Scientist: The target is Si:ch73-211l13.2 from Nothobranchius, possibly just one domain of it, and its site poses an awkward chemical problem. Greasy side chains sit among lysines and arginines, with a glutamate close by. A binder has to cover the grease and still give the charges suitable company. The binder here is a nanobody, and both chains are numbered sequentially from their first residue.

Target: MEGTSASTTLDRKNISNTAPRKAGKARCKWTDDEVKAVERHLLHFITSCKVPDKKECDSCIQAELAALKGRDWVAVKYYIHNRILTLKRKMNK

Starting nanobody: EVQLVESGGGLVQTGDSLRLSCAASGSTSGILVMAWFRQAPGKQRELVARVFTPESIYYADFAKVRFTISRDTAKQTVYLQMSSLRPEDTAVYYCAVADLDNKYWGQGTQVTVSS

This is the structural model for those sequences.
């Protein structure tokens, strides 16, 4: 993920795209519309505890271009992976 | 919203088997994972087993030989088959389920294993 824009000066990330995610980087947060778009197409990966491949993530993005225009396939893949991990943790305690 | 009703608990002797059931009702189509927990008197609640699909099951170490979790998605019901029961299995057994946003608990069913 590249750096954030500042209104008076743009903050550009001038290194590879792995800066820590913090509050204040709005593009890193998933909106309700993005979540619903991914769930419409990839929920069965969550239920089967399987991470989708690039083709499957790209297919989702193509079907949901309006909602997912700010996301690449890697972001979608990691979203699904993180949702699986979160459910496993929720059901550990 | 989801409601859970456990059944199948009771008083049994060491070596007996029991099958616990937990039926989910309400808005159940979004349920992704079902689990059994237990809480013995004076102890913290602990995970017994958790199931997403038959290929994605986790068992606590104490459970993996003697207990079997299964799920009937059509009935939205989760089962716990307990075999070779021991006095240390005495606890209230709780069903839990989760969708993407929420986790839900049953009321609990008592299992008491006498010597």

Where does the starting design touch?

Colleague: In the model, CDR1 puts Leu32 and Val33 on the target's Thr47, Leu87 and Met91. CDR2 brings Arg50 to Lys88, Met91 and Asn92, and Phe52 to Cys49, Leu87 and Lys88. In CDR3, Leu100 reaches Glu39, Ile46 and Arg83, while Lys103 holds Lys90 and Lys93. The structures are computed, and so is every effect, by comparing how a structure prediction model scores the interfaces. Nothing is measured, so real binding remains unknown.

Scientist: Start in CDR2, with Ser56 to Ala. Does that variant bind the target less well than the parent?

Colleague: No, it is predicted to bind just as well, and the parent stays. Ser56 packs against the target's Cys49, and Ala56 does the same. Ser56 makes no hydrogen bond there, so losing its hydroxyl probably costs little. Elsewhere, Arg50 loses its packing on Met91.

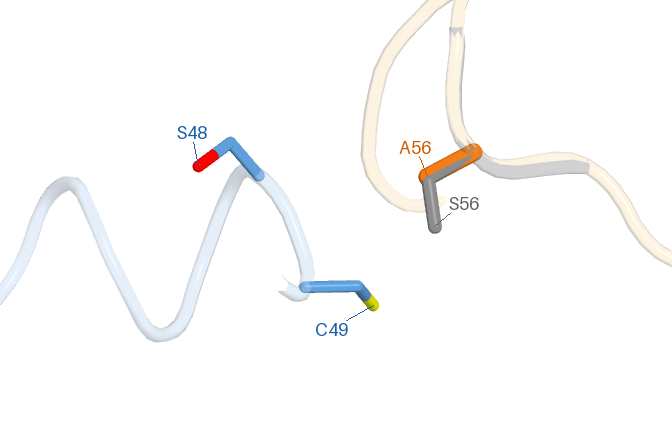
Ser56 to Ala, with the old side chain gray, the new one orange and the target's Ser48 and Cys49 blue; the old binder is laid onto the new pose. Throughout, dashed lines are the polar contacts of just the one model drawn; only those that persist from model to model count as bonds in the text.

Scientist: Next is a pair, Met34 to Phe in CDR1 and Lys103 to Tyr in CDR3. Does it help or hurt?

Colleague: It hurts, by a large predicted margin, so the parent stays. Met34 only grazes the target's Met91, but Lys103 packs on Lys90 and Met91 and its side chain hydrogen-bonds to the backbone of Lys90 and Lys93. The variant gets no reliable placement, so its new contacts can't be read. Losing the lysine's bonds may matter, but the pair doesn't separate the two mutations.

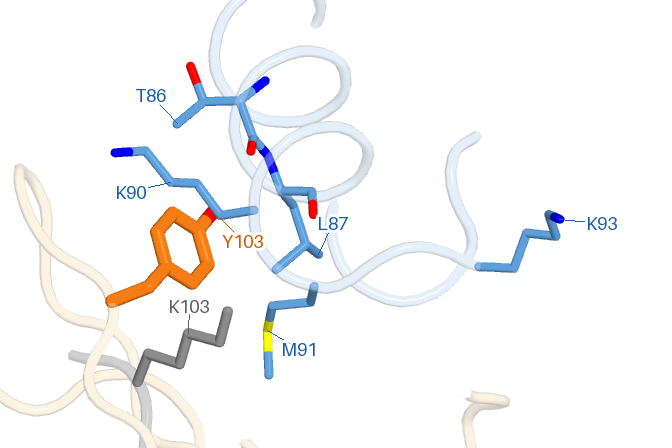
Lys103 to Tyr, with the target's Thr86, Leu87, Lys90, Met91 and Lys93.

Scientist: Should Val97 to Thr, in CDR3, be considered a gain-of-binding variant?

Colleague: No, predicted binding is neutral, and the parent stays. Val97 just brushes the target's Met91, and Thr97 does likewise. The two side chains are similar in size, which probably explains the small effect. Leu100 loses its packing on Ile46.

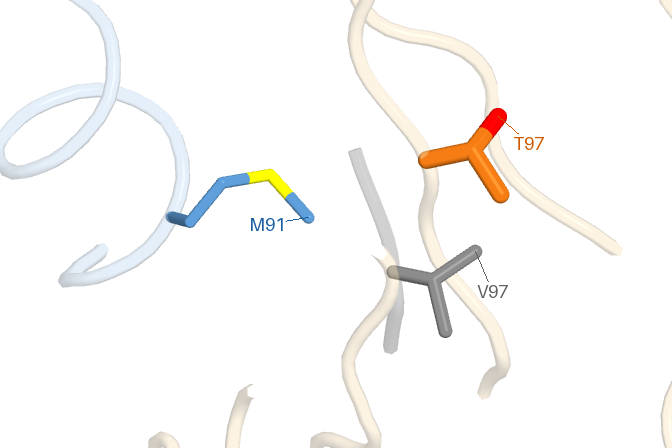
Val97 to Thr, with the target's Met91.

Scientist: Back in CDR2, take Arg50 to Leu. Does it bind less well than the parent?

Colleague: Yes, far less well by prediction, so Arg50 stays. Arg50 packs on the target's Lys88 and Met91 and hydrogen-bonds to Asn92. Leucine could still offer grease to Met91, but it can't form that side-chain hydrogen bond, a likely reason for the loss. The model finds no trustworthy pose for the variant.

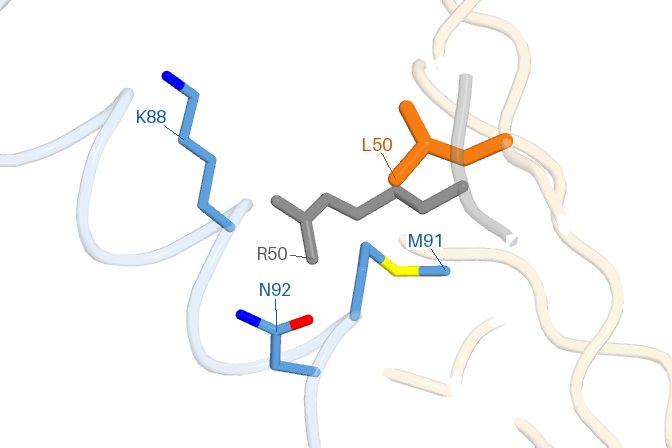
Arg50 to Leu, with the target's Lys88, Met91 and Asn92.

Scientist: Another pair: Thr53 to Pro in CDR2 with Asp101 to Glu in CDR3. Help or hurt?

Colleague: The pair hurts, plainly, in the prediction, and the parent stays. Thr53 lightly touches the target's Thr47 and Ser48, and Asp101 lightly touches Arg83 and Lys90. Glutamate keeps the negative charge, whereas proline is rigid and lacks threonine's hydroxyl, so proline is the likelier culprit. That is only a guess, with the two changed together and no dependable pose.

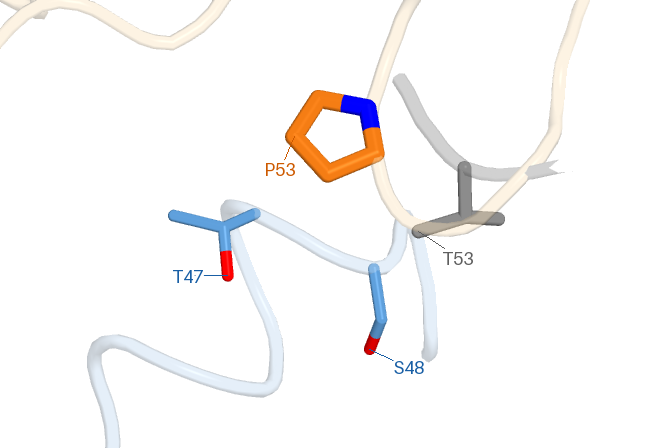
Thr53 to Pro, with the target's Thr47 and Ser48.

Scientist: Should Arg50 to Tyr together with Lys103 to Ser be considered a gain-of-binding variant?

Colleague: No, it is predicted to lose binding, plainly, and the parent stays. The mutations remove two positive side chains, one bonded to the target's Asn92 and the other to the backbone of Lys90 and Lys93. The new residues are polar but uncharged, and serine is much shorter than lysine. Those losses may add up, though the new contacts are unresolved and the shares unknown.

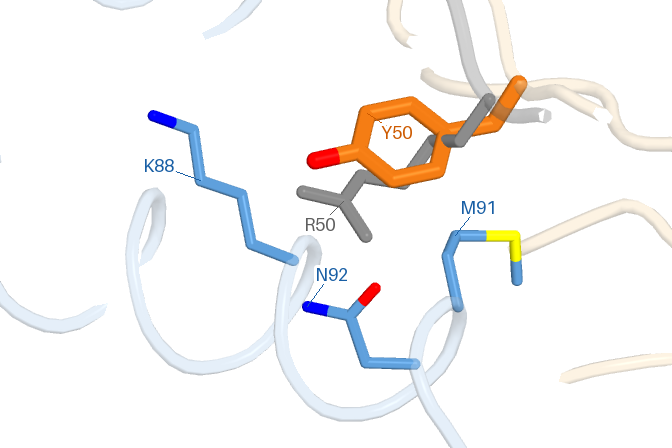
Arg50 to Tyr, with the target's Lys88, Met91 and Asn92.

Scientist: Now Arg50 to Ile with Ala98 to Gly, the latter in CDR3. Does this variant bind less well than the parent?

Colleague: Yes, much less well, according to the model, so neither mutation is kept. Isoleucine can't replace Arg50's hydrogen bond to the target's Asn92, and glycine removes the small methyl that Ala98 rests on Met91. The first loss echoes Arg50 to Leu, but this pair can't divide the blame, and its pose is uncertain.

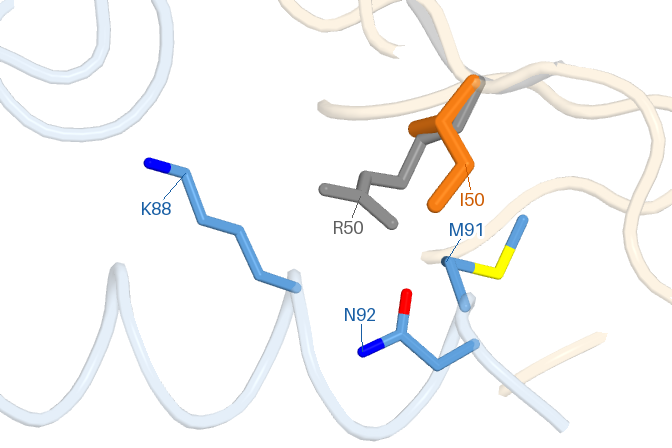
Arg50 to Ile, with the target's Lys88, Met91 and Asn92; the variant is laid onto the earlier design's pose.

Scientist: Does Thr53 to Asn help or hurt?

Colleague: Neither, by prediction, and the parent keeps Thr53. Asn53's side chain gains a hydrogen bond to the backbone of the target's Thr47, where Thr53 had only a light touch. Trp105 also gains packing on Lys93, while Leu100 loses Ile46. Perhaps the gains and the loss cancel.

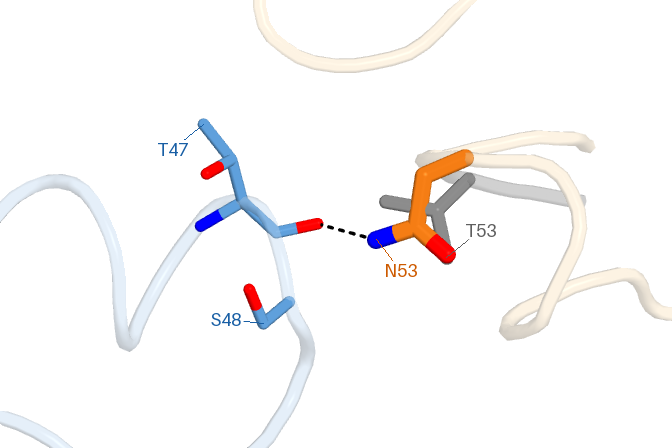
Thr53 to Asn, with the target's Thr47 and Ser48.

Scientist: Should Phe52 to Val with Thr53 to Ser, both in CDR2, be considered a gain-of-binding variant?

Colleague: No, a plain loss of binding is predicted, and the parent stays. Phe52 covers the target's Cys49, Leu87 and Lys88, and valine is much smaller, so lost coverage is a plausible cause. Thr53 to Ser is a milder change, but it isn't tested alone here, and the variant's contacts are not reliably placed.

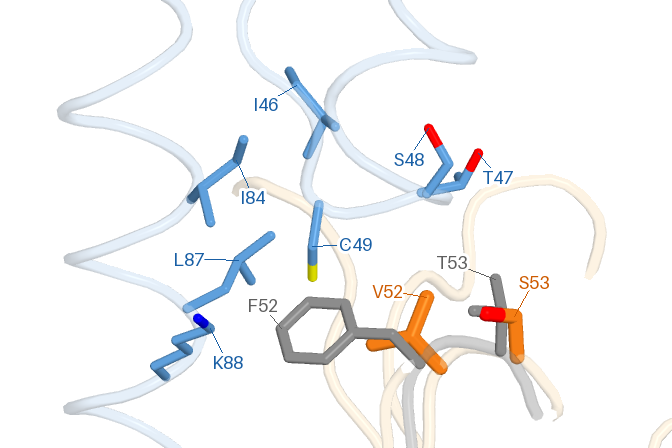
Phe52 to Val and Thr53 to Ser, with the target's Ile46, Thr47, Ser48, Cys49, Ile84, Leu87 and Lys88; the variant is laid onto the earlier design's pose.

Scientist: Asn102 to Thr, in CDR3: does it bind less well than the parent?

Colleague: No, just as well in the prediction, and the parent stays. Both residues only skim the target's Lys90. With so little contact, the side chain probably has little influence.

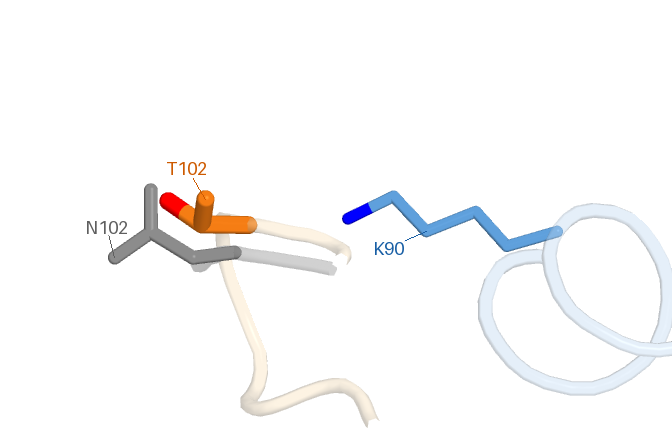
Asn102 to Thr, with the target's Lys90.

Scientist: Does Val33 to Ala in CDR1, paired with Phe52 to Ile, help or hurt?

Colleague: Neither; the computed effect is neutral, and the parent stays. Ile52 keeps all of Phe52's packing, on the target's Cys49, Leu87 and Lys88. Ala33 keeps Met91 and adds Leu87. Both positions remain nonpolar, which probably preserves the greasy contact.

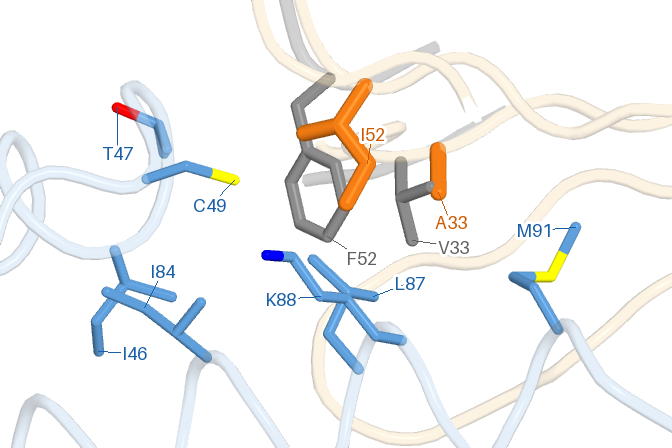
Phe52 to Ile and Val33 to Ala, with the target's Ile46, Thr47, Cys49, Ile84, Leu87, Lys88 and Met91.

Scientist: Should Thr53 to Ser with Leu100 to Asp be considered a gain-of-binding variant?

Colleague: Yes, it is predicted to gain binding, plainly, and both mutations enter the parent. Leu100 packed on the target's Glu39, Ile46 and Arg83. Asp100 instead forms a salt bridge with Arg83, though it sits near the like-charged Glu39, and its backbone bonds to Lys90. Ser53's side chain now hydrogen-bonds to Thr47's backbone. Opposite charges meeting at Arg83 probably help, but the pair doesn't show how much each mutation contributes.

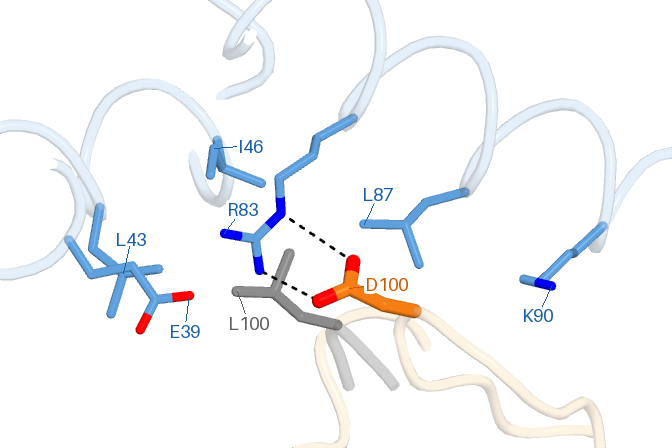
Leu100 to Asp, with the target's Glu39, Leu43, Ile46, Arg83, Leu87 and Lys90.

Scientist: Try Val97 to Thr again, on this new parent. Does it bind less well?

Colleague: No, it binds better by prediction, a plain gain, so Thr97 is carried forward. Its own touch on the target's Met91 is as light as valine's. The changes lie around it: Leu32 reaches Leu43, Asp99's backbone bonds to Lys90, Lys103 packs on Met91, and Asp100 is no longer close to Glu39. Those shifts may account for the gain, but why they appear isn't clear.

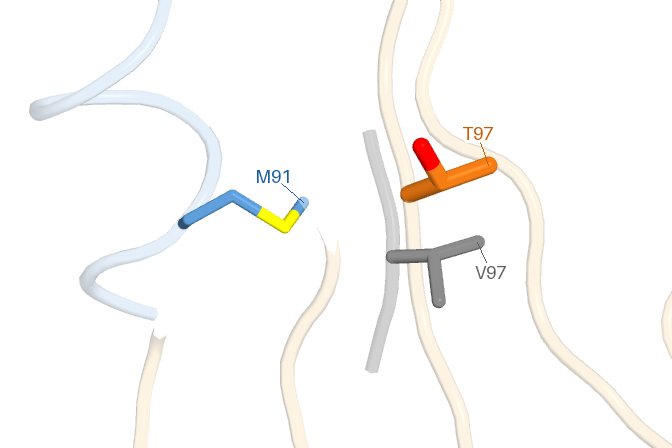
Val97 to Thr in the new parent, with the target's Met91.

Scientist: Does Asp100 to Phe help or hurt?

Colleague: It hurts, plainly, in the prediction, and Asp100 stays. Phe100 packs widely, on the target's Glu39, Leu43, Ile46, Arg83 and Leu87, and keeps the backbone bond to Lys90. What goes is the salt bridge to Arg83, along with Val33's packing on Leu87 and Ala35's on Met91. The extra grease apparently doesn't repay the lost charge pairing.

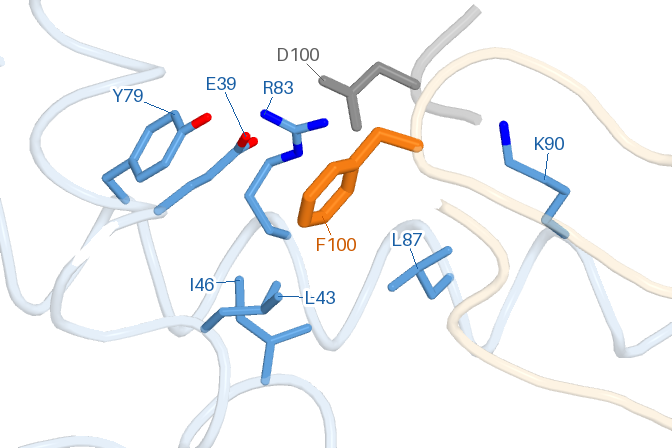
Asp100 to Phe, with the target's Glu39, Leu43, Ile46, Tyr79, Arg83, Leu87 and Lys90.

Scientist: Should Ser56 to Ala, now in this parent, be considered a gain-of-binding variant?

Colleague: Yes, a plain gain is predicted, and Ala56 joins the parent. Serine and alanine pack on the same target residues, Ser48 and Cys49. The contacts therefore don't explain the gain, or why the same mutation was neutral in the starting design.

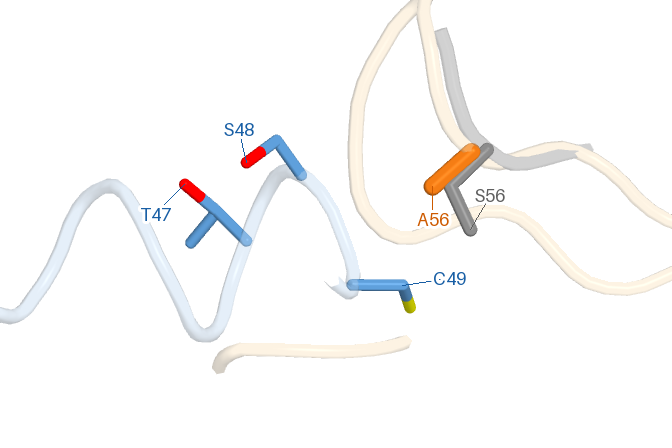
Ser56 to Ala in the later parent, with the target's Thr47, Ser48 and Cys49.

Scientist: Ser53 to Ile: does it bind less well than the parent?

Colleague: Yes, far less well by prediction, so Ser53 stays. Ser53 packs on the target's Thr47 and its side chain bonds to that residue's backbone. Ile53 merely grazes Thr47. A backbone bond from Ala56 to Thr47 appears, but Arg50 loses its packing on Lys88. Isoleucine is bulkier and can't make serine's hydrogen bond, which probably explains much of the drop.

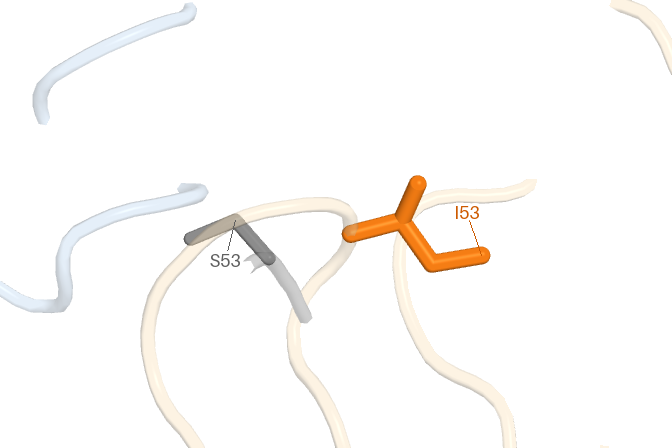
Ser53 to Ile, with the old binder laid onto the new pose and no target residue close enough to be drawn.

Scientist: And Thr97 to Ala, does it help or hurt?

Colleague: Neither, in the prediction, and the parent keeps Thr97. Ala97 still only brushes the target's Met91. Asp99 loses its backbone bond to Lys90 and Asp100 again sits close to Glu39, yet the predicted binding hardly moves. The contacts don't explain why.

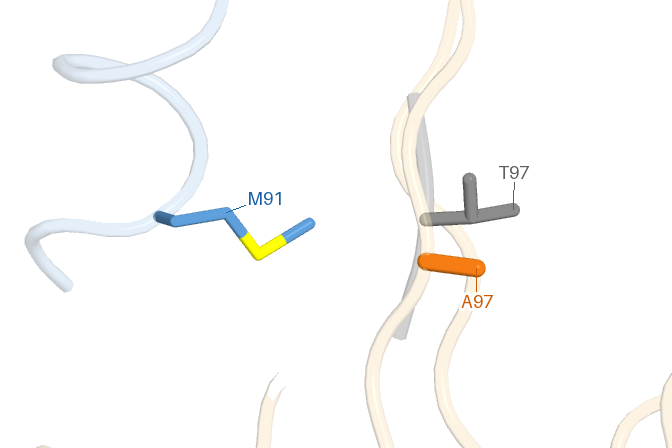
Thr97 to Ala, with the target's Met91.

Scientist: Which design stands as the best, then?

Colleague: The parent carrying Thr53 to Ser, Ser56 to Ala, Val97 to Thr and Leu100 to Asp. It is predicted to bind far better than the start, with moderate confidence in its interface.

Final nanobody: EVQLVESGGGLVQTGDSLRLSCAASGSTSGILVMAWFRQAPGKQRELVARVFSPEAIYYADFAKVRFTISRDTAKQTVYLQMSSLRPEDTAVYYCATADDDNKYWGQGTQVTVSS

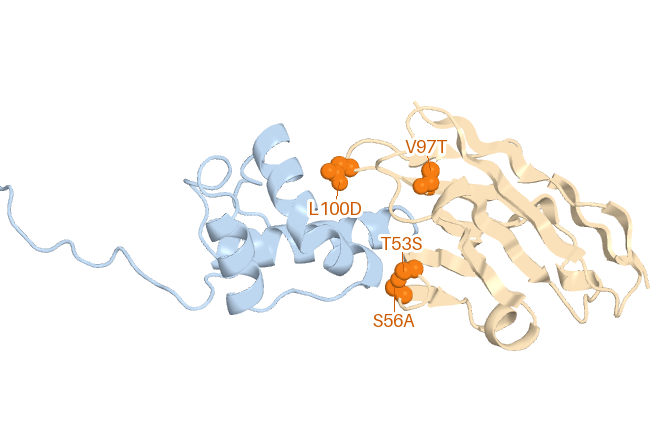
The whole final complex, with the target pale blue, the binder pale orange and the side chains that differ from the start shown as orange spheres.

Scientist: So what does this target want from a binder?

Colleague: The predictions favor a nonpolar patch flanked by well-placed polar and charged groups. Leu32, Val33 and Phe52 cover the target's Leu87 and its neighbors. Position 52 seems to need a broad nonpolar side chain: isoleucine held up beside Val33 to Ala, while valine fell short beside Thr53 to Ser.

Keep Arg50. Leucine alone fails badly, and the tyrosine and isoleucine pairs also lose. Lys103 looks valuable for its bond to Lys90's backbone, though it was only ever changed in pairs. At position 100, aspartate suits Arg83 better than phenylalanine does; its advantage over leucine was seen only alongside Thr53 to Ser.

Position 53 favors a small polar residue that can reach Thr47's backbone. Avoid isoleucine there, and be wary of proline, which was tested only in a pair. Position 56 should stay small. Position 97 tolerates small residues, but the benefit of threonine depends on the rest of the design, so a neutral mutation can merit another trial once the parent changes.